# Designing a minibinder for a putative alkylmercury lyase

How can a small helical protein grip a surface made mostly of loops? This site, on a putative alkylmercury lyase from Spirochaetota, mixes greasy side chains that favor burial with backbone groups and arginines that need polar partners.

Target sequence: MGTMNITFLYFNGCPNSEPTLENLKTALAELNFDADLSIIEVKDPQQAASLGFLGSPSILVEGRDLETGRPPAGSAFSCRIYEIEGRRTGRLPKDYIKARLQSLAQTLG

Starting binder, 78 residues: MNARRVARRLLRRISPDGLPPSLRKFLRMVANREIHESMIENFFEMLEVSIYDLPDEQRDEFADAYAEVLAEDEEDDD

The two are predicted to dock like this:
Amino acid sequence: MGTMNITFLYFNGCPNSEPTLENLKTALAELNFDADLSIIEVKDPQQAASLGFLGSPSILVEGRDLETGRPPAGSAFSCRIYEIEGRRTGRLPKDYIKARLQSLAQTLG
Amino acid sequence: MNARRVARRLLRRISPDGLPPSLRKFLRMVANREIHESMIENFFEMLEVSIYDLPDEQRDEFADAYAEVLAEDEEDDD
Repeated sequence: MGTMNITFLYFNGCPNSEPTLENLKTALAELNFDADLSIIEVKDPQQAASLGFLGSPSILVEGRDLETGRPPAGSAFSCRIYEIEGRRTGRLPKDYIKARLQSLAQTLG
Repeated sequence: MNARRVARRLLRRISPDGLPPSLRKFLRMVANREIHESMIENFFEMLEVSIYDLPDEQRDEFADAYAEVLAEDEEDDD
């Protein structure tokens, strides 16, 4: 396994996409992961369905959703709200992203 | 409740520096019909979650404004 394929999905105007993308980039840098990062704007519900977009923002690692660890099931063209350590948030914290990336890399590897 | 009306009223009440630029842009896009209706299905839930992500001063101003706007929109009591 050389380069890890990561896809960042968002809709235009999402208030949480920029903070989450910044956290993802920092997490990748701190882990020194060799990653191929694709950033895709999802423009309508039909594209959301075809991409398995679970709401903005979403992160796919080798086709698996960062939060669930599985390929996306269903879709939603809306804001995505996560529950992380008992707190609801629309953005993914850097340390959460790092932990999930490490876990998925271990599983995929 | 109407997401466009709430967004417009919040923008009028909250000072120019009272919101992160990304959240102010989102509210402006909602108010101006620049965002797909399905993208705002959880508009109110997202706003309430966002309060906890704001710095203290912005959080207090946003929470006060939001409470006032919601009080103005209470017309569904029978």

All structures and binding outcomes here are predictions, with no laboratory measurement behind them. Each round mutates the parent, the best design so far. Residues belong to the binder unless marked as the target's.

## Round 1: Phe26 to Leu, Met29 to Leu, Ser38 to Glu, Met46 to Glu

Q: Is this variant predicted to bind less or more avidly than the parent?

A: Far less avidly, and no reliable complex emerges. In the parent, Phe26 (helix 2) and Met46 (helix 3) cover target Pro15, Met29 meets target Asn12 and Gly13, and Ser38 hydrogen-bonds to target Phe77's backbone. Burying charge at 46 may be costly.

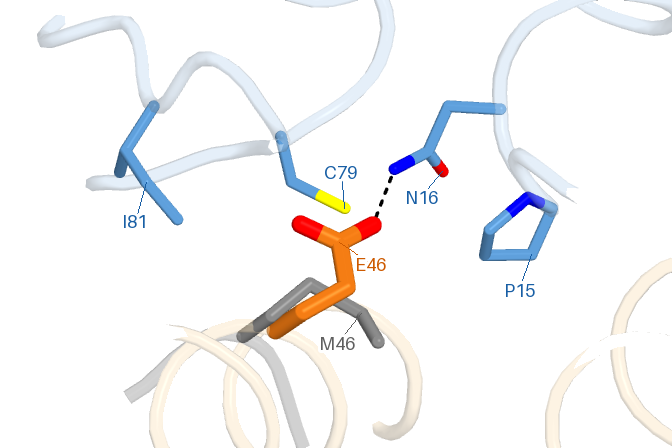
Met46 to Glu near target Pro15 and Cys79, with the old side chain gray, the new orange and target residues blue. Here and below, any dashes link polar atoms that lie close in one sampled model; the description keeps to bonds found in a majority of the models.

## Round 2: Phe26 to Ile, Ile35 to Tyr, Glu45 to Val, Asp53 to Pro

Q: How would you describe the expected impact on binding?

A: Strongly negative, with no dependable placement. The acids that pair with target Arg87, Arg88 and Arg91 disappear, and proline may distort helix 3. Loop residue 35, formerly against target Phe11, also grows.

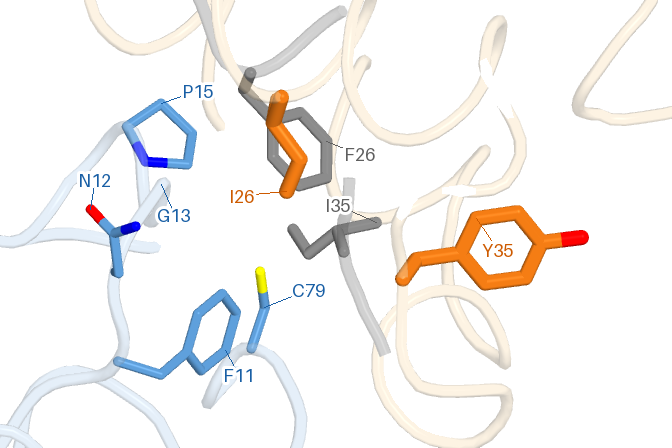
Phe26 to Ile and Ile35 to Tyr near target Phe11 and Pro15.

## Round 3: Phe26 to Ile, Glu45 to Ala

Q: Is modelled complex formation favored or disfavored?

A: Heavily disfavored, again without a credible arrangement. Isoleucine replaces the flat ring against target Pro15, and alanine cannot form Glu45's salt bridge to target Arg88. Either change could be responsible.

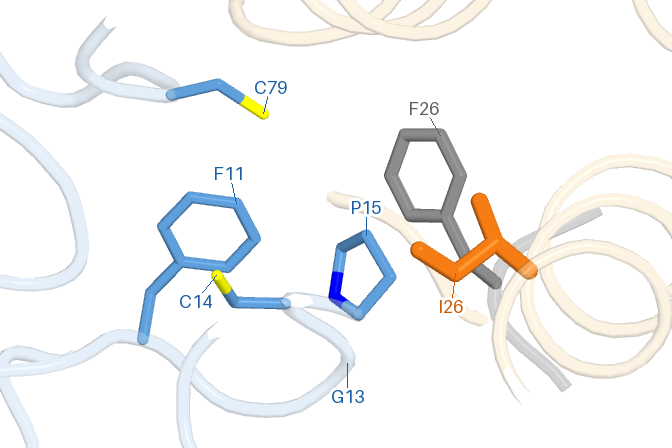
Phe26 to Ile near target Pro15 and Cys79.

## Round 4: Met29 to Ala, His36 to Arg

Q: Would predictions prefer this variant for engaging the target?

A: No, they prefer the parent. Ala29 falls short of target Asn12 and Gly13, while Arg36, in the loop, retains target Phe77 but loses Pro45. Reduced surface coverage plausibly explains the decline.

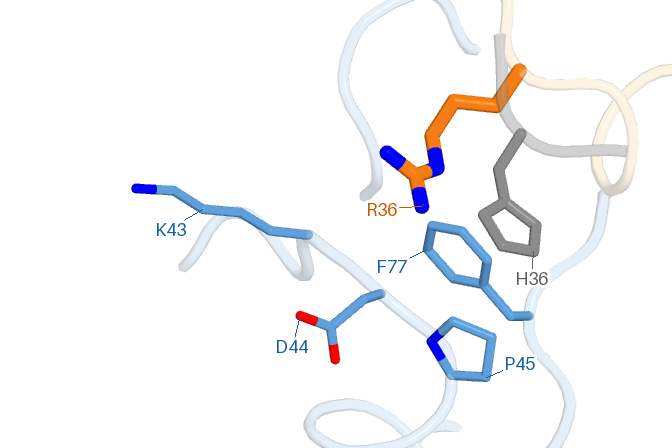
His36 to Arg near target Pro45 and Phe77.

## Round 5: Ser38 to Met, Met46 to Tyr

Q: Should we expect less or more avid binding?

A: More avid, and this becomes the parent. Met38 trades a backbone hydrogen bond for nonpolar contact with target Pro45 and Phe77. Tyr46 retains target Pro15 and Cys79, reaches Ile81 and hydrogen-bonds to Asn16. A ring with a polar tip seems suited to this mixed patch, though the mutations share the credit.

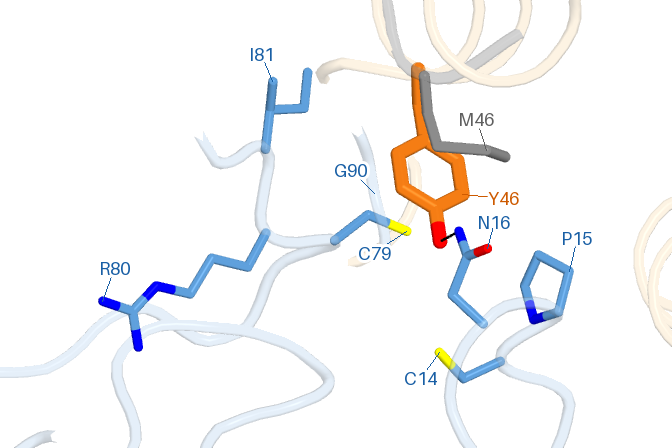
Met46 to Tyr near target Pro15, Asn16, Cys79 and Ile81.

## Round 6: Ile35 to Leu, His36 to Gln

Q: What impact on binding is predicted?

A: Negligible, so the parent stays. Leu35 only grazes target Phe11, and Gln36 only brushes target Pro45 and Phe77. A new hydrogen bond from Lys25 to target Asn12 may offset the looser fit.

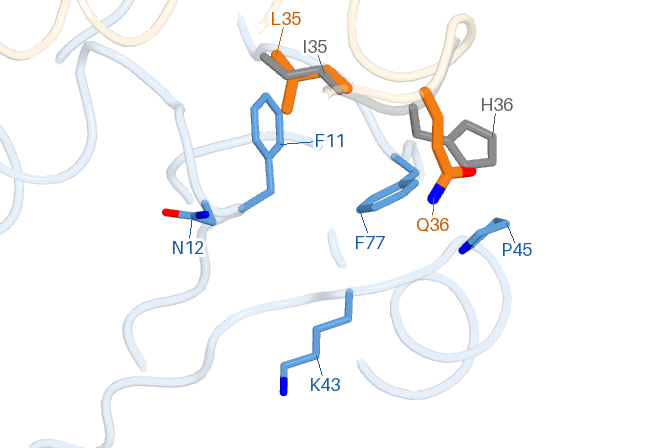
Ile35 to Leu and His36 to Gln near target Phe11, Pro45 and Phe77.

## Round 7: Met29 to Ala, Met38 to Ser, Glu45 to Ile, Val49 to Leu

Q: Do these mutations favor or disfavor the computed complex?

A: They strongly disfavor it, leaving its geometry uncertain. Both methionines shrink and the charge pairing with target Arg88 disappears. Leucine might also crowd Val49's space beside target Ile81, Arg88 and Thr89.

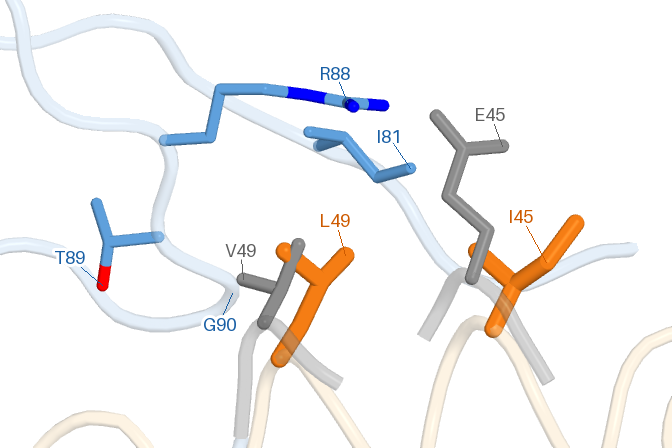
Glu45 to Ile and Val49 to Leu near target Ile81, Arg88 and Thr89.

## Round 8: Phe26 to Leu, Asn42 to Lys

Q: Is this variant expected to engage the target better than the parent?

A: No, far worse. Leu26 retains target Pro15 but loses the ring's reach to Phe11 and Cys79. Lys42, in helix 3, gives up asparagine's hydrogen bond to target Cys79's backbone, which probably needs a precisely placed partner.

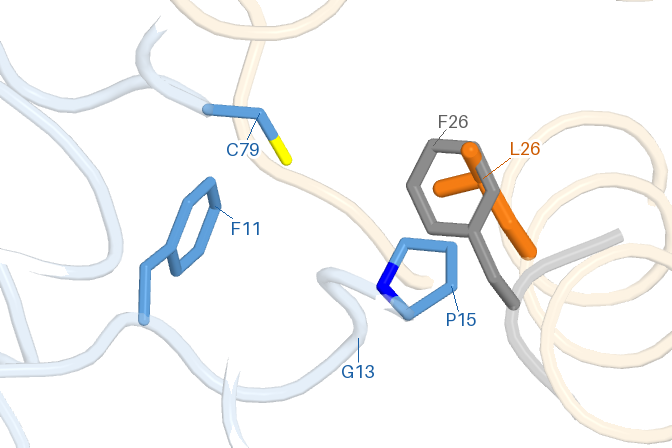
Phe26 to Leu near target Phe11, Pro15 and Cys79.

## Round 9: Met29 to Ala, Tyr46 to Asn, Asp53 to Glu, Glu57 to Asp

Q: Does the modelled variant bind less or more avidly?

A: Much less avidly, with no trustworthy complex. Positions 29 and 46 lose bulk, and lengthening Asp53 may upset its hydrogen bonds to target Thr89 and Gly90. Glu57, in helix 4, has no lasting contact to lose.

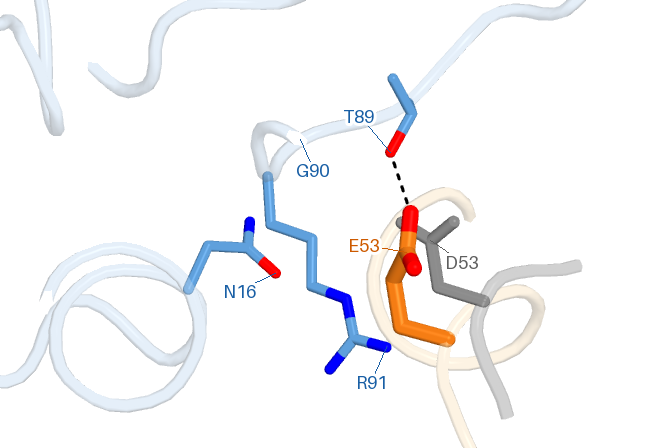
Asp53 to Glu near target Thr89, Gly90 and Arg91.

## Round 10: Phe26 to Leu, His36 to Tyr, Tyr46 to Thr, Val49 to Thr

Q: How would you describe the computed effect on binding?

A: Strongly negative. Tyr36 adds contact with target Asp44, but Leu26 loses target Phe11 and Cys79. Neither threonine reaches target Ile81, and the bond to target Asn16 disappears. Thinner nonpolar coverage probably outweighs the gain.

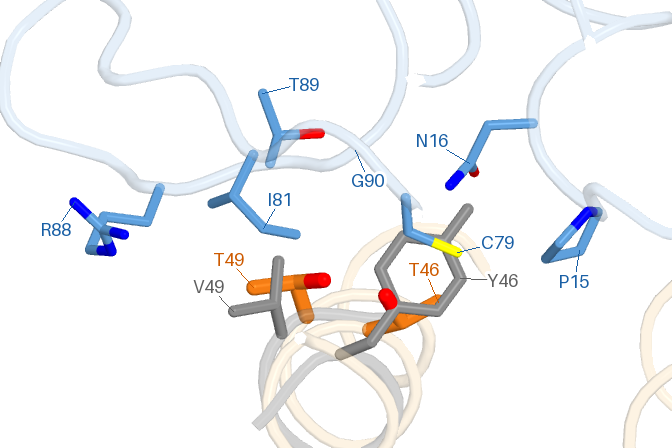
Tyr46 to Thr and Val49 to Thr near target Asn16 and Ile81.

## Round 11: Met1 to Gln, Phe26 to Tyr, Ile35 to Leu, His36 to Gln

Q: Is complex formation predicted to be favored or disfavored?

A: Favored, and all these mutations carry forward. Tyr26 retains target Pro15 and Cys79, Gln36 hydrogen-bonds to target Lys43's backbone, and Lys25 bonds to target Asn12. The mutations at 35 and 36 were neutral in round 6 and position 1 makes no stable contact, so Tyr26 is the likeliest contributor, although its own contacts do not show why.

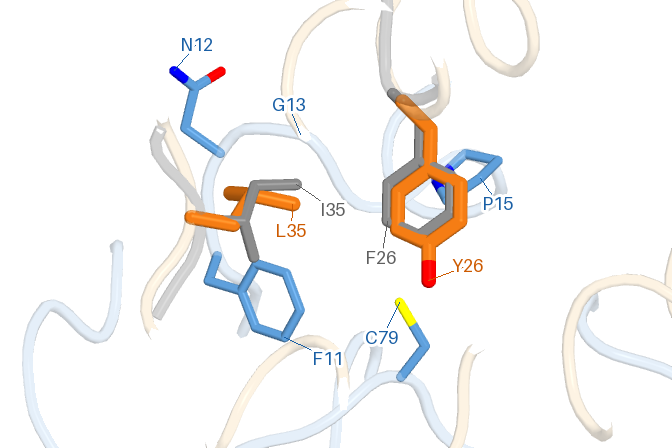
Phe26 to Tyr and Ile35 to Leu near target Phe11, Pro15 and Cys79.

## Round 12: Met29 to Arg, Asn32 to Glu, Gln36 to His, Met38 to Ser

Q: Would predictions prefer this variant over the parent?

A: No, the parent leads by far. Arg29 hydrogen-bonds to target Asn12, possibly displacing Lys25, whose bond vanishes. His36 touches target Pro45 and Phe77 but forfeits the backbone bond to Lys43, and Ser38 loses target Pro45. Position 32 stays out of contact.

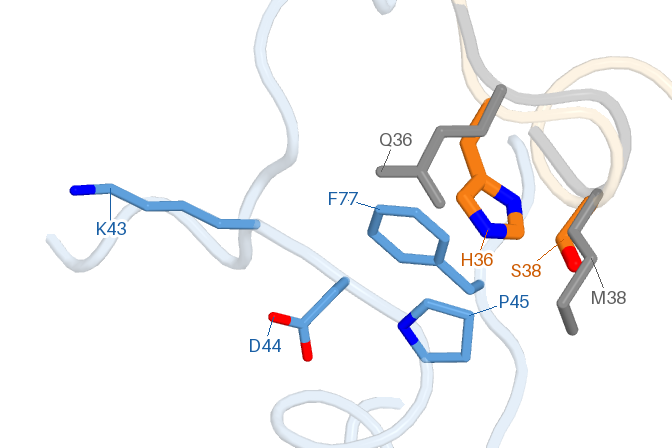
Gln36 to His and Met38 to Ser near target Lys43, Pro45 and Phe77.

## Round 13: Met38 to Glu, Tyr46 to Ser

Q: Is less or more avid binding expected?

A: About equally avid, so the parent stays. Glu38 still lies against target Pro45 and Phe77, suggesting that its carbon stem can substitute for methionine's. Ser46 retains only target Cys79, yet Gln36 gains target Phe77 and Asp53 gains target Arg91. Tyr46 appears dispensable in this setting.

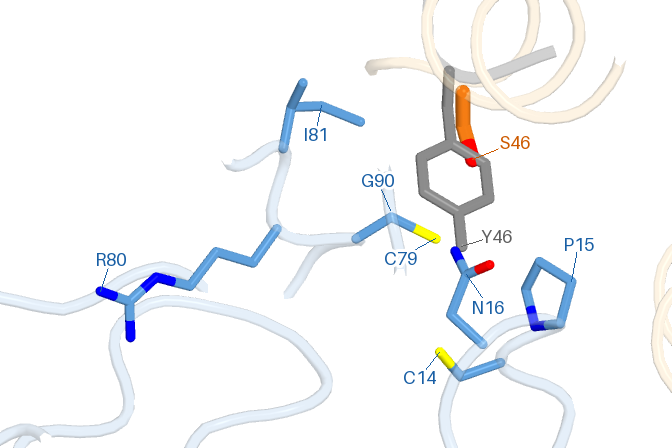
Tyr46 to Ser near target Pro15, Asn16, Cys79 and Ile81.

## Round 14: Ser22 to Phe, Lys25 to Asn

Q: What is the predicted impact of these helix 2 mutations?

A: Strongly negative. Phe22 touches target Pro15 but cannot replace serine's hydrogen bond to its backbone, and Leu23 loses contact with that proline. The shorter Asn25 misses target Asn12. These polar links probably help seat the helix.

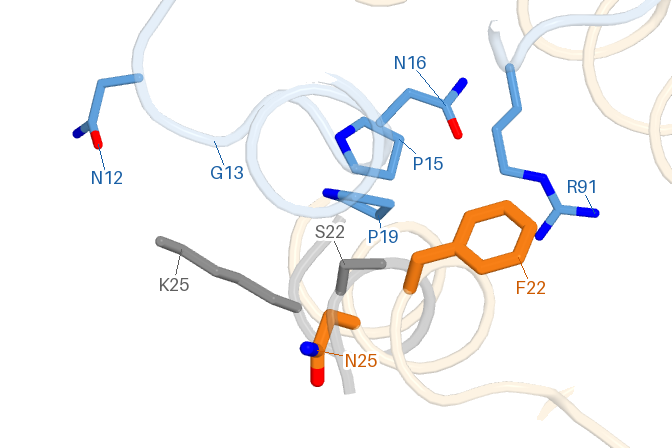
Ser22 to Phe and Lys25 to Asn near target Asn12 and Pro15.

## Round 15: Met39 to Glu, Glu45 to Gln

Q: Is the modelled complex favored or disfavored?

A: Greatly disfavored. Glu39, in helix 3, still sits against target Phe11 and Phe77, likely an awkward place for charge, and the backbone-to-backbone bond with Phe77 disappears. Gln45 stays beside target Ile81 and Arg88 but, being neutral, forms no salt bridge.

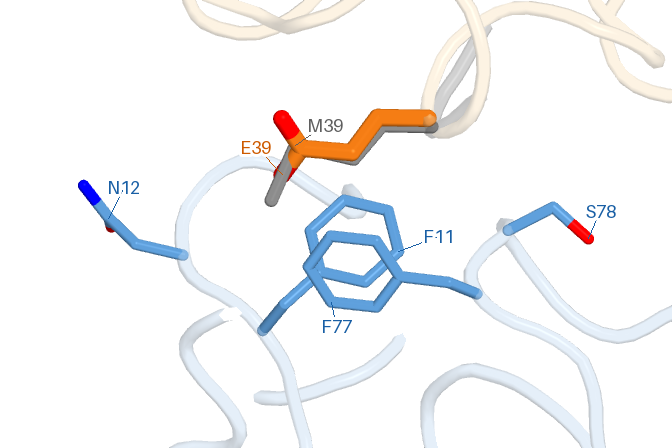
Met39 to Glu near target Phe11 and Phe77.

## Round 16: Leu47 to Ile, Tyr52 to Gln

Q: Is this variant predicted to engage the target better than the parent?

A: Yes, and it becomes the parent. Neither new helix 3 residue holds a target contact, and Tyr52 only skimmed target Arg87. Elsewhere, Gln36 gains target Phe77 and Asp53 settles against target Thr89 and Arg91, so the benefit may be indirect.

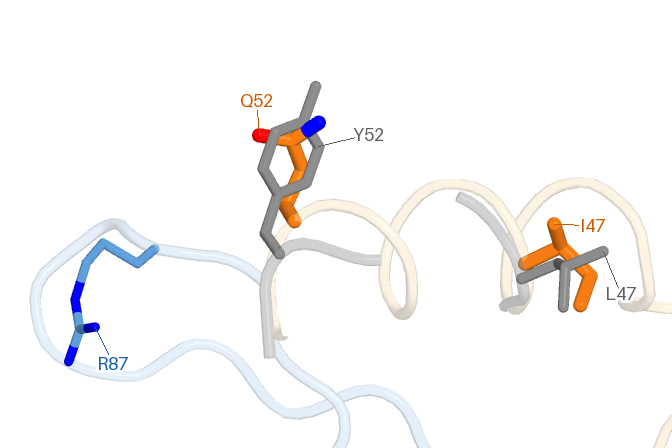
Leu47 to Ile and Tyr52 to Gln, with target Arg87.

## Round 17: Tyr26 to Phe, Glu45 to Ile, Tyr46 to Asn, Asp53 to Glu

Q: Does the computed variant bind less or more avidly?

A: Less avidly. Phe26 loses target Cys79, Ile45 loses target Arg88, and Asn46 keeps the bond to target Asn16 but loses Pro15 and Ile81. Glu53 exchanges the bond to target Gly90 for a salt bridge with Arg91, apparently too little compensation.

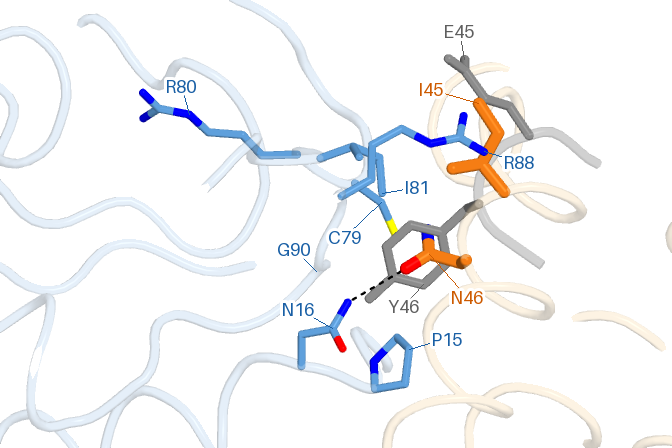
Glu45 to Ile and Tyr46 to Asn near target Asn16, Ile81 and Arg88.

## Round 18: Tyr26 to Phe, Leu35 to Lys, Met38 to Ile, Asn42 to Thr

Q: How would you describe the expected effect on binding?

A: Strongly negative. Phe26 keeps its contacts and Lys35 reaches target Phe11, but Ile38 leaves target Pro45 and Phe77 for Ser78. Hydrogen bonds from positions 36, 39 and 42 to the target's backbone vanish, suggesting that this stretch slips out of alignment.

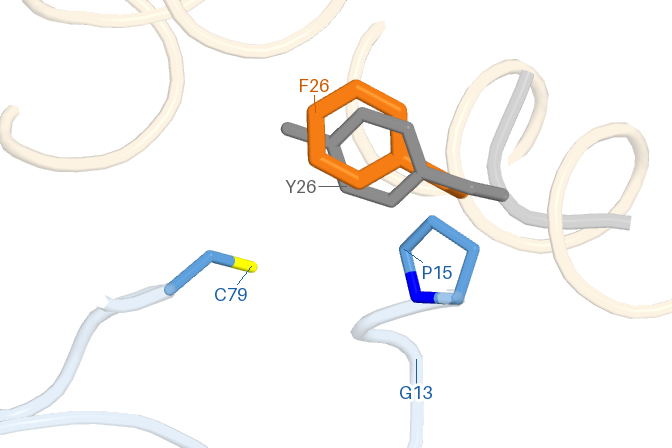
Tyr26 to Phe near target Gly13, Pro15 and Cys79.

## Round 19: Tyr26 to Trp, Met39 to Phe, Val49 to Ile, Asp53 to Leu

Q: Is complex formation predicted to be favored or disfavored?

A: Heavily disfavored, with no convincing arrangement. Larger side chains at 26, 39 and 49 may overfill their spaces, and Leu53's side chain cannot hydrogen-bond to target Thr89 or Gly90.

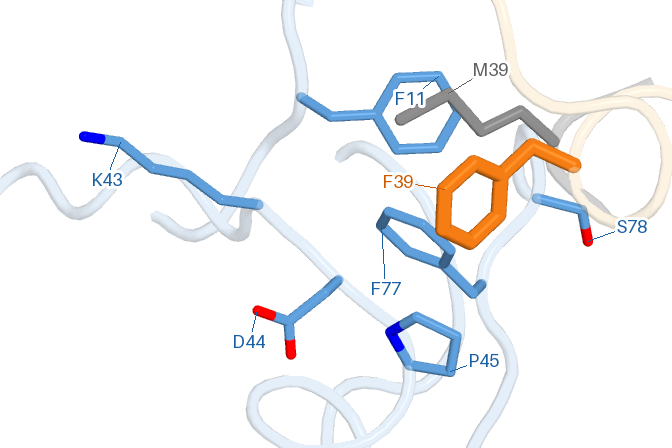
Met39 to Phe near target Phe11 and Phe77, with the variant overlaid on the parent's pose.

## What the target wants

The best design comes from round 16 and combines the mutations of rounds 5, 11 and 16. It is predicted to bind far better than the starting binder, with a confidently modelled interface.

Final sequence: QNARRVARRLLRRISPDGLPPSLRKYLRMVANRELQEMMIENFFEYIEVSIQDLPDEQRDEFADAYAEVLAEDEEDDD

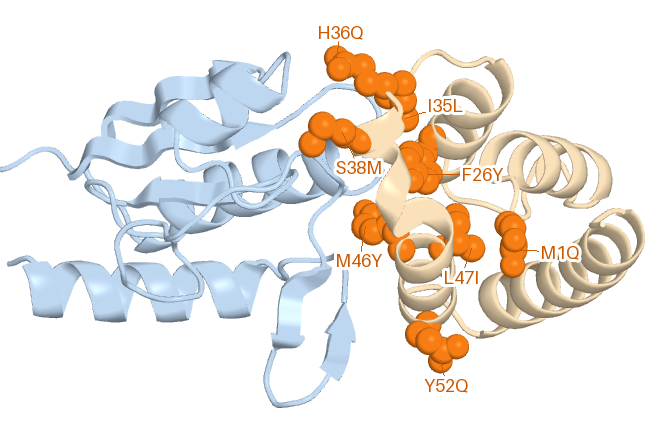
The final complex, with the target pale blue, the binder pale orange and side chains changed from the start as orange spheres.

Most mutations were tested together, so individual preferences are inferences. For nonpolar coverage, the predictions favor tyrosine at 26 against target Pro15 and Cys79, methionine at 29 beside target Gly13, methionine at 39 against target Phe11 and Phe77, and valine at 49 beside target Ile81. Position 38 suits a long, flexible side chain over target Pro45 and Phe77. Tyr46 fits well, though serine is tolerated alongside Glu38.

For polar anchoring, they favor Ser22, Gln36 and Asn42 bonding to the target's backbone, Lys25 reaching target Asn12, Glu45 pairing with target Arg88, and Asp53 bonding to target Thr89 and Gly90.

They argue against aliphatic residues at 26, shortening 29, placing charge at 39, replacing Asn42 and neutralizing the acids at 45 or 53.